User: The target is 4-carboxymuconolactone decarboxylase from Streptomycetaceae, possibly just one domain of it.

Target sequence: MHTFGDSWTRTALSTHDRSLVSVAIAATLGAFEPLRGQLRIALNNGVTRDEIVDLFIHLAAYAGAARAFETYQVALSVFAENTSSNPVESA

Starting design, a 90-residue minibinder: MSLLEFTKKLRRRHNKATPQNIKDLKELLKALIKEYRATPPGSPLGKALKEEIRFTKRAIKENKKALPEVNVGFDPTEEELEEEERRAAA

The predicted pose of the binder on its target:
């Protein structure tokens, strides 16, 4: 038996995979302001930088390499934020 | 990964010579040129973009050469025949 907070973990599409889908949708639509937010959420949900890279390379075959290039520039800015704002080494 | 390494991986995904991959590489080339024009000359990003433009142009050329003979410029295609008809009509 699961609490209300666990109901989404039983779906066929994991939170990690849903985050990848959300990034792909925002990237494909060219919604770069929402894309930045979706990338932050994806990283917080455990999506790795390598997974995001591979997603955008894969996306290029369907949404176009030009769109993938533009969205990766956004991803690089988000990666820089995460490195600067992630003080795990402060201890 | 750097923008340079990312764009290199994009090109590797397009190493199969198909009309769709050539079209996609041409659109990538346009995006690279647009960003290069918006980037300070001589910057590390500008230099990387210039290299990727060169590599993308080369990839387009190589993919055109590797297409099946029906799409080679020496053999007529429906598009080339239409082009020849336009030239003849002019």

What is the site like?

Expert: It is a largely helical, hydrophobic surface running from the target's Val53 to Leu76, faced mainly by the binder's first two helices. All structures and binding effects here are computed from models, not measured.

User: How does Glu35Gly rate as a change to the binder?

Expert: Neutral, most likely. In helix 2, Glu35 lies against the target's Phe69 and Gln73 and hydrogen-bonds to the latter. Glycine keeps no lasting contact, so glutamate seems to bring little net benefit. The starting design remains the incumbent, the best so far.

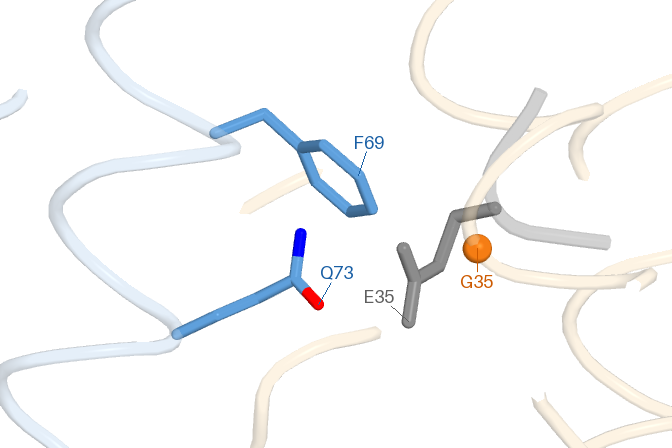
Glu35Gly near the target's Phe69 and Gln73, with the old side chain gray, the new one orange and target residues blue. Only one of the repeated predictions is pictured each time, with dashes for its possible hydrogen bonds; some don't hold up in repeat predictions, and the text doesn't count them.

User: Is Arg13Lys a gain, a loss or neutral?

Expert: A predicted gain. Both residues rest on the target's Ile57 from helix 1, so the contacts leave this unexplained, though the slimmer lysine may fit more easily. This variant becomes the incumbent.

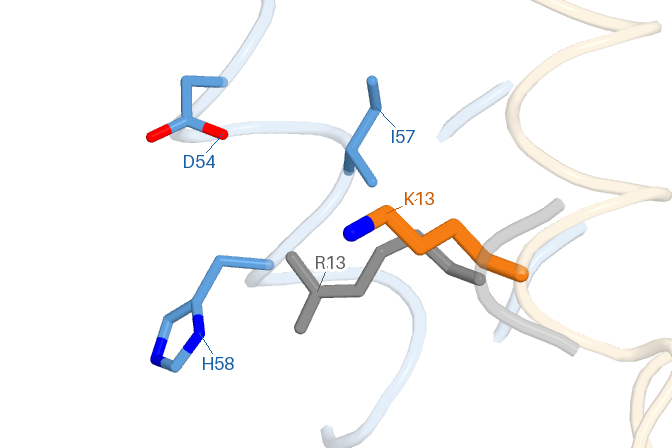
Arg13Lys with the target's Asp54, Ile57 and His58.

User: Does the binder attach better with His14Phe and Lys34Arg together?

Expert: Yes, it is predicted to. In helix 1, His14 only grazes the target's Ala60 and Ala65, whereas phenylalanine settles against both. In helix 2, Lys34 has no stable partner, while arginine forms a salt bridge with the target's Glu70. Either could be responsible, and both are carried forward.

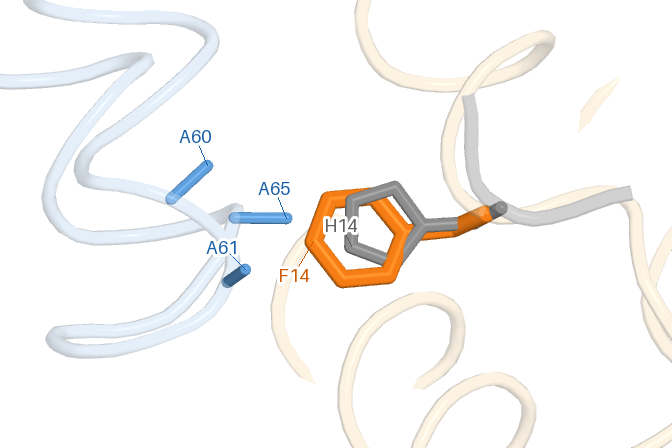
His14Phe beside the target's Ala60, Ala61 and Ala65.

User: Is the Met1Val variant stronger or weaker than the incumbent?

Expert: Neither; it is modelled as about on par. Valine at the binder's N-terminus keeps methionine's packing on the target's Val53 and its backbone hydrogen bond to Tyr72, which needs no particular side chain. The binder's Lys9 also reaches Val53, to no evident benefit. Met1 stays.

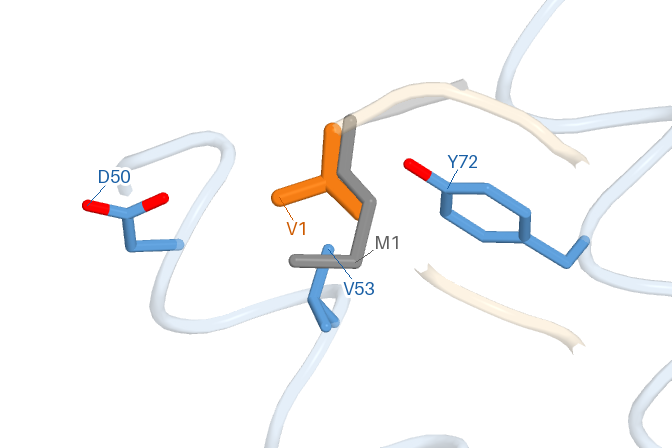
Met1Val with the target's Asp50, Val53 and Tyr72.

User: What does Leu28Met do to affinity?

Expert: It sharply reduces predicted affinity. Leu28, in helix 2, sits against the target's Ala65 and Phe69, and with methionine the model finds no reliable binding arrangement. Both are hydrophobic, which suggests that leucine's shape matters. Leu28 stays.

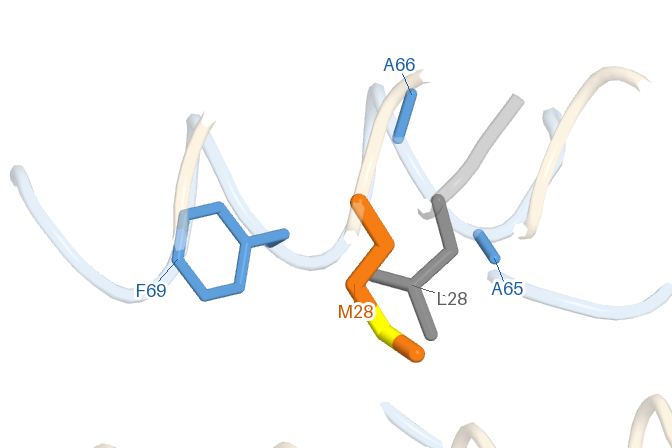
Leu28Met near the target's Ala65, Ala66 and Phe69.

User: What is the verdict on Phe6Leu?

Expert: Very unfavourable; computed binding drops steeply. From helix 1, Phe6 nestles among the target's Val53, Phe56, Ile57, Ala68 and Tyr72. The leucine variant cannot be placed with confidence, perhaps because it fills this hydrophobic hollow less well than a flat ring. Phe6 is kept.

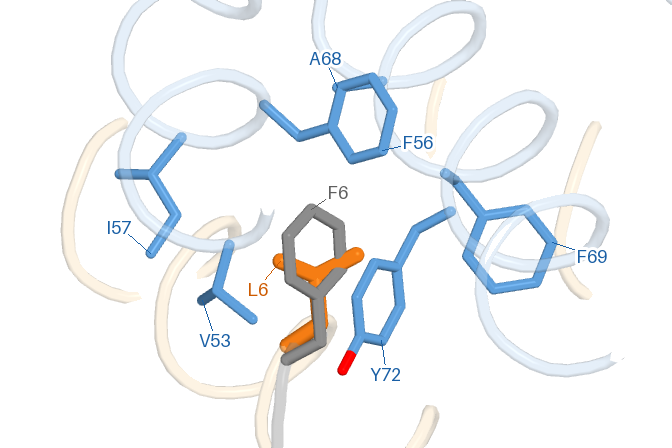
Phe6Leu amid the target's Val53, Phe56, Ile57, Ala68, Phe69 and Tyr72.

User: How would you rate Glu35Lys?

Expert: Beneficial, most likely. The incumbent's glutamate touches the target's Phe69 and hydrogen-bonds to Gln73. Lysine does both and also lies along Gln73. Its long, positively charged side chain may suit a surface bearing the target's Glu70, although no salt bridge appears. Lys35 joins the incumbent.

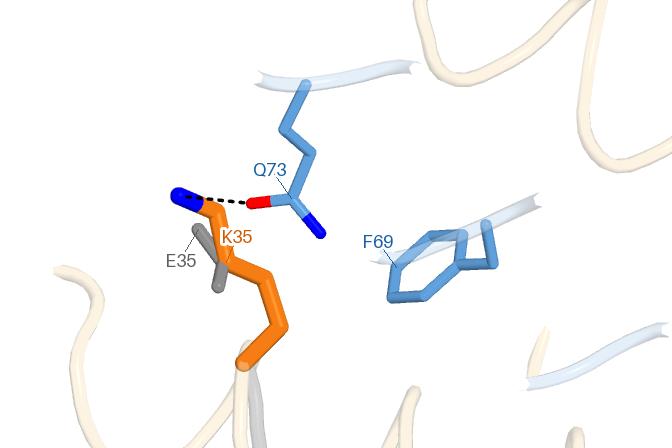
Glu35Lys with the target's Phe69 and Gln73.

User: Gain, loss or neutral for Leu28Ile?

Expert: A large predicted loss. Leucine's packing against the target's Ala65 and Phe69 gives way to an uncertain complex. Isoleucine is the same size but branches nearer the backbone, so, as with methionine, shape seems to be the issue. The incumbent stands.

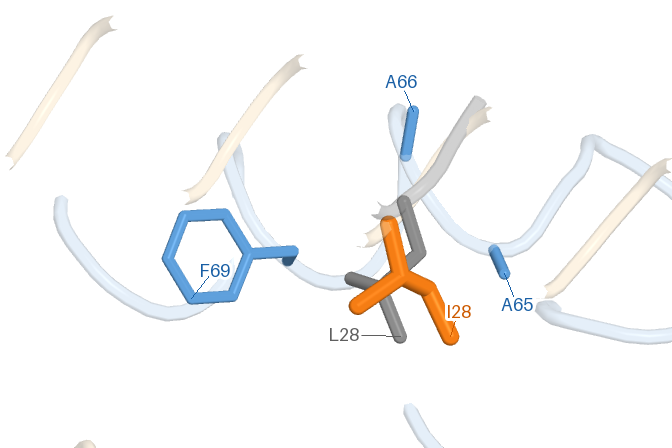
Leu28Ile by the target's Ala65, Ala66 and Phe69.

User: Do Phe6Trp and Leu10Phe together improve attachment?

Expert: No, it is expected to be far poorer. In the incumbent, Phe6 fills its hollow while Leu10, a helical turn along, meets the target's Ile57, Ala68 and Phe69. Enlarging both leaves no dependable model of the complex. Crowding is plausible, but this variant cannot say at which position. Neither is adopted.

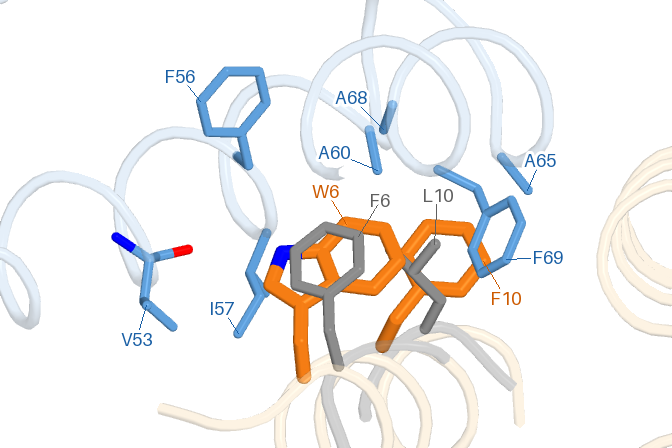
Phe6Trp and Leu10Phe with the target's Val53, Phe56, Ile57, Ala60, Ala65, Ala68 and Phe69.

User: Does Phe14Tyr make a stronger or weaker binder?

Expert: Weaker, by prediction. Tyrosine still touches the target's Ala65, but trades packing on Ala60 for a hydrogen bond to its backbone. That bond may not repay the cost of bringing a hydroxyl out of water onto a nonpolar patch. Phe14 remains.

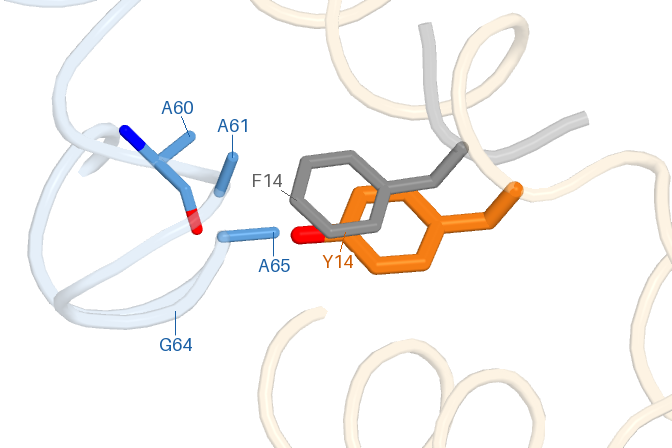
Phe14Tyr beside the target's Ala60, Ala61, Gly64 and Ala65.

User: What does Leu10Phe alone do to affinity?

Expert: It greatly lowers the predicted affinity. Leucine fits against the target's Ile57, Ala68 and Phe69, while phenylalanine yields no trustworthy placement, presumably for lack of room. This could account for the earlier paired result, leaving Phe6Trp's own effect unknown. Leu10 stays.

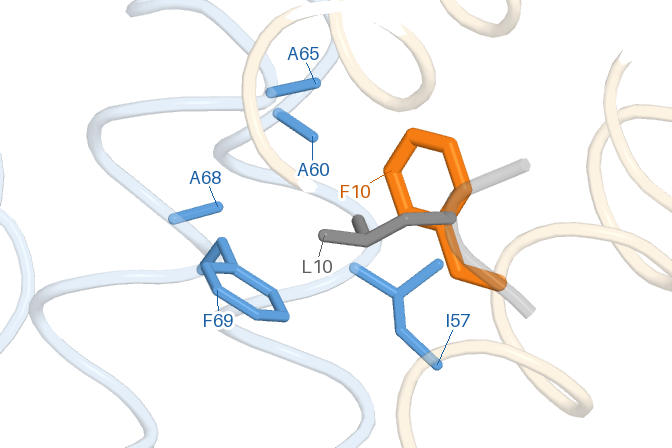
Leu10Phe among the target's Ile57, Ala60, Ala65, Ala68 and Phe69.

User: What verdict does Lys35His get?

Expert: Unfavourable; modelled binding goes down. Histidine keeps the packing on the target's Phe69 and Gln73 and the hydrogen bond to Gln73. The binder's Lys13 and Leu49 even pick up the target's Ala61 and Phe69, respectively. The contacts don't explain the decline, but histidine is mostly uncharged, consistent with positive charge helping here. Lys35 is retained.

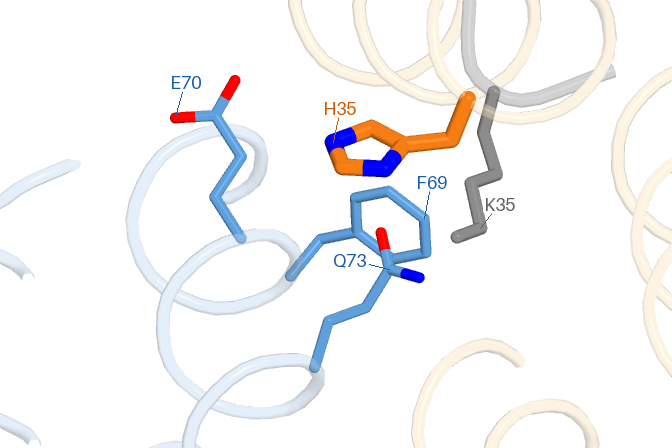
Lys35His near the target's Phe69, Glu70 and Gln73.

User: How do Lys9Arg and Ala31Leu rate as a pair?

Expert: Very harmful, most likely. In helix 1, arginine keeps Lys9's contact with the target's Ile57 and adds a salt bridge to Asp54. In helix 2, leucine keeps Ala31's contacts with the target's Ala66 and Phe69 and extends to Glu70, while the binder's Arg34 loses its salt bridge there. Leucine may displace that arginine, but neither replacement is seen alone. Both are dropped.

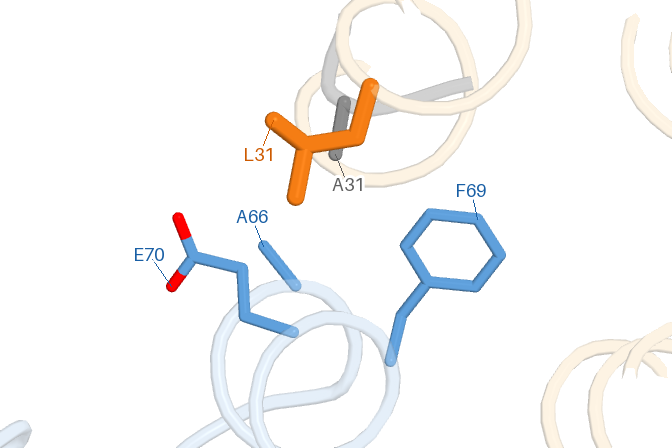
Ala31Leu with the target's Ala66, Phe69 and Glu70.

User: Is Lys13Phe with Leu28Ile a gain, a loss or neutral?

Expert: A heavy computed loss. The incumbent's Lys13 rests on the target's Ile57, and its Leu28 on Ala65 and Phe69, but this variant has no credible bound arrangement. Leu28Ile alone does the same, so Lys13Phe cannot be judged. The incumbent is unchanged.

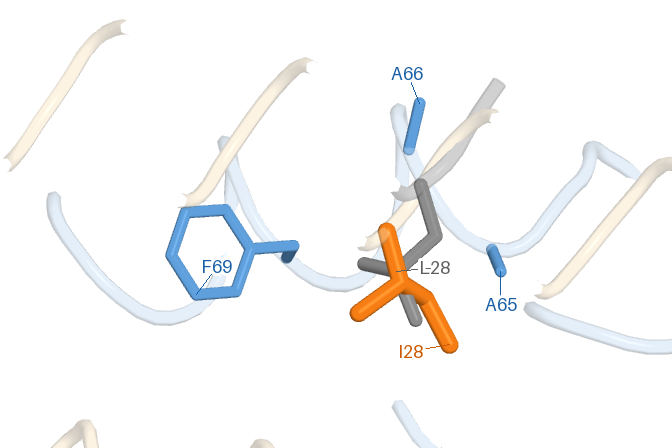
Leu28Ile next to the target's Ala65, Ala66 and Phe69.

User: Does the binder attach better after Leu10Trp?

Expert: No, much less well in the prediction, and how it would sit is unclear. Like phenylalanine, tryptophan probably overfills the space leucine occupies between the target's Ile57, Ala68 and Phe69. Leucine is kept.

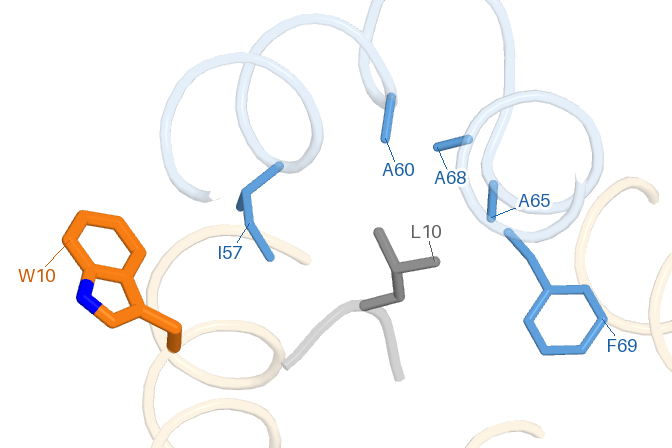
Leu10Trp, laid onto the earlier design's pose, with the target's Ile57, Ala60, Ala65, Ala68 and Phe69.

User: Stronger or weaker with Met1Tyr?

Expert: Weaker, the model suggests. Packing on the target's Val53 and the backbone hydrogen bond to Tyr72 both persist, so the contacts offer no explanation. Since valine is tolerated, the bulky ring may be the difficulty. Met1 remains.

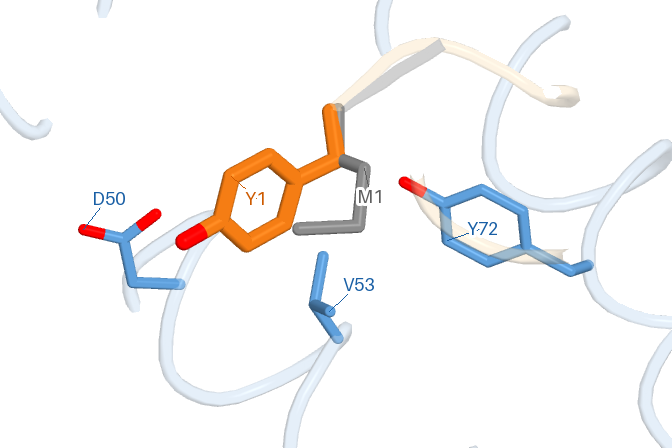
Met1Tyr by the target's Asp50, Val53 and Tyr72.

User: How does Asp24Gln affect affinity?

Expert: It raises the predicted affinity. From helix 2, both residues hydrogen-bond to the backbone of the target's Ala65, and the binder's Lys13 now also touches the target's Ala61. The longer, neutral glutamine may make that bond more comfortably, without bringing a charge to a hydrophobic surface. This variant becomes the incumbent.

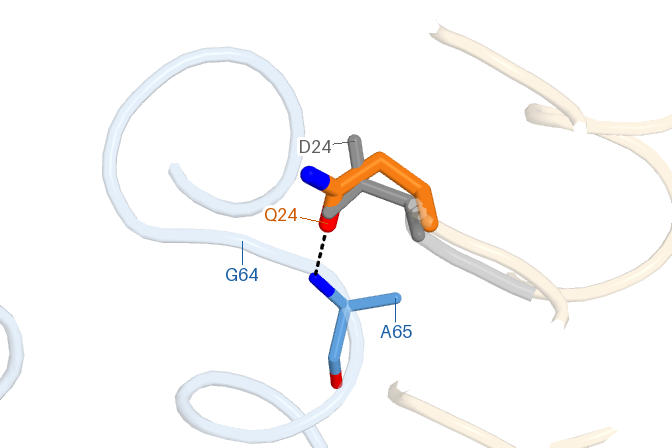
Asp24Gln with the target's Gly64 and Ala65.

User: Which design is best overall?

Expert: That one, carrying Arg13Lys, His14Phe, Asp24Gln, Lys34Arg and Glu35Lys. It is predicted to bind far better than the starting design, and its interface is modelled with confidence.

Final sequence: MSLLEFTKKLRRKFNKATPQNIKQLKELLKALIRKYRATPPGSPLGKALKEEIRFTKRAIKENKKALPEVNVGFDPTEEELEEEERRAAA

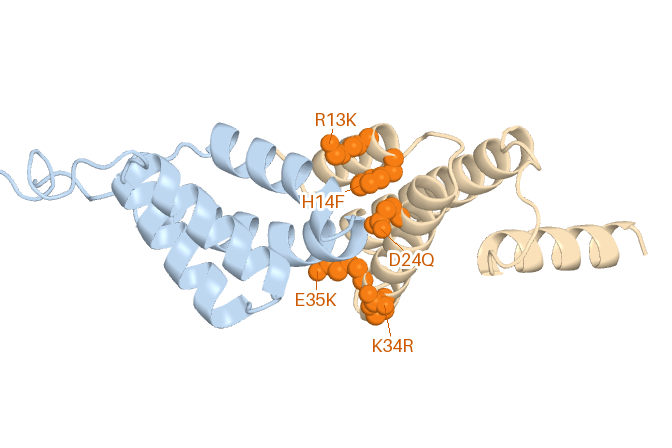
The whole final complex, with the target pale blue, the binder pale orange and side chains that differ from the start as orange spheres.

User: What does this target want from a binder?

Expert: The predictions favor a closely fitted hydrophobic core. The binder's Phe6 sits among the target's Phe56, Ile57, Ala68 and Tyr72, and Phe14 covers Ala60, Ala61 and Ala65. The binder's Leu10 and Leu28 gather around the target's Phe69, along with Leu3, Thr7, Ala31 and Leu32.

Around that core, they favor long polar side chains on the binder: Lys13 along the target's Ile57, Gln24 at the backbone of Ala65, and Lys35 at Gln73. The binder's Arg34 pairs with the target's Glu70, though its benefit is not separated from Phe14's.

They disfavor leucine at binder position 6, large aromatics at 10, methionine or isoleucine at 28, tyrosine at 1 or 14, histidine at 35, and Arg9 combined with Leu31. In these models, an extra contact is no guarantee of improvement, and even a conservative replacement in the core can be very costly.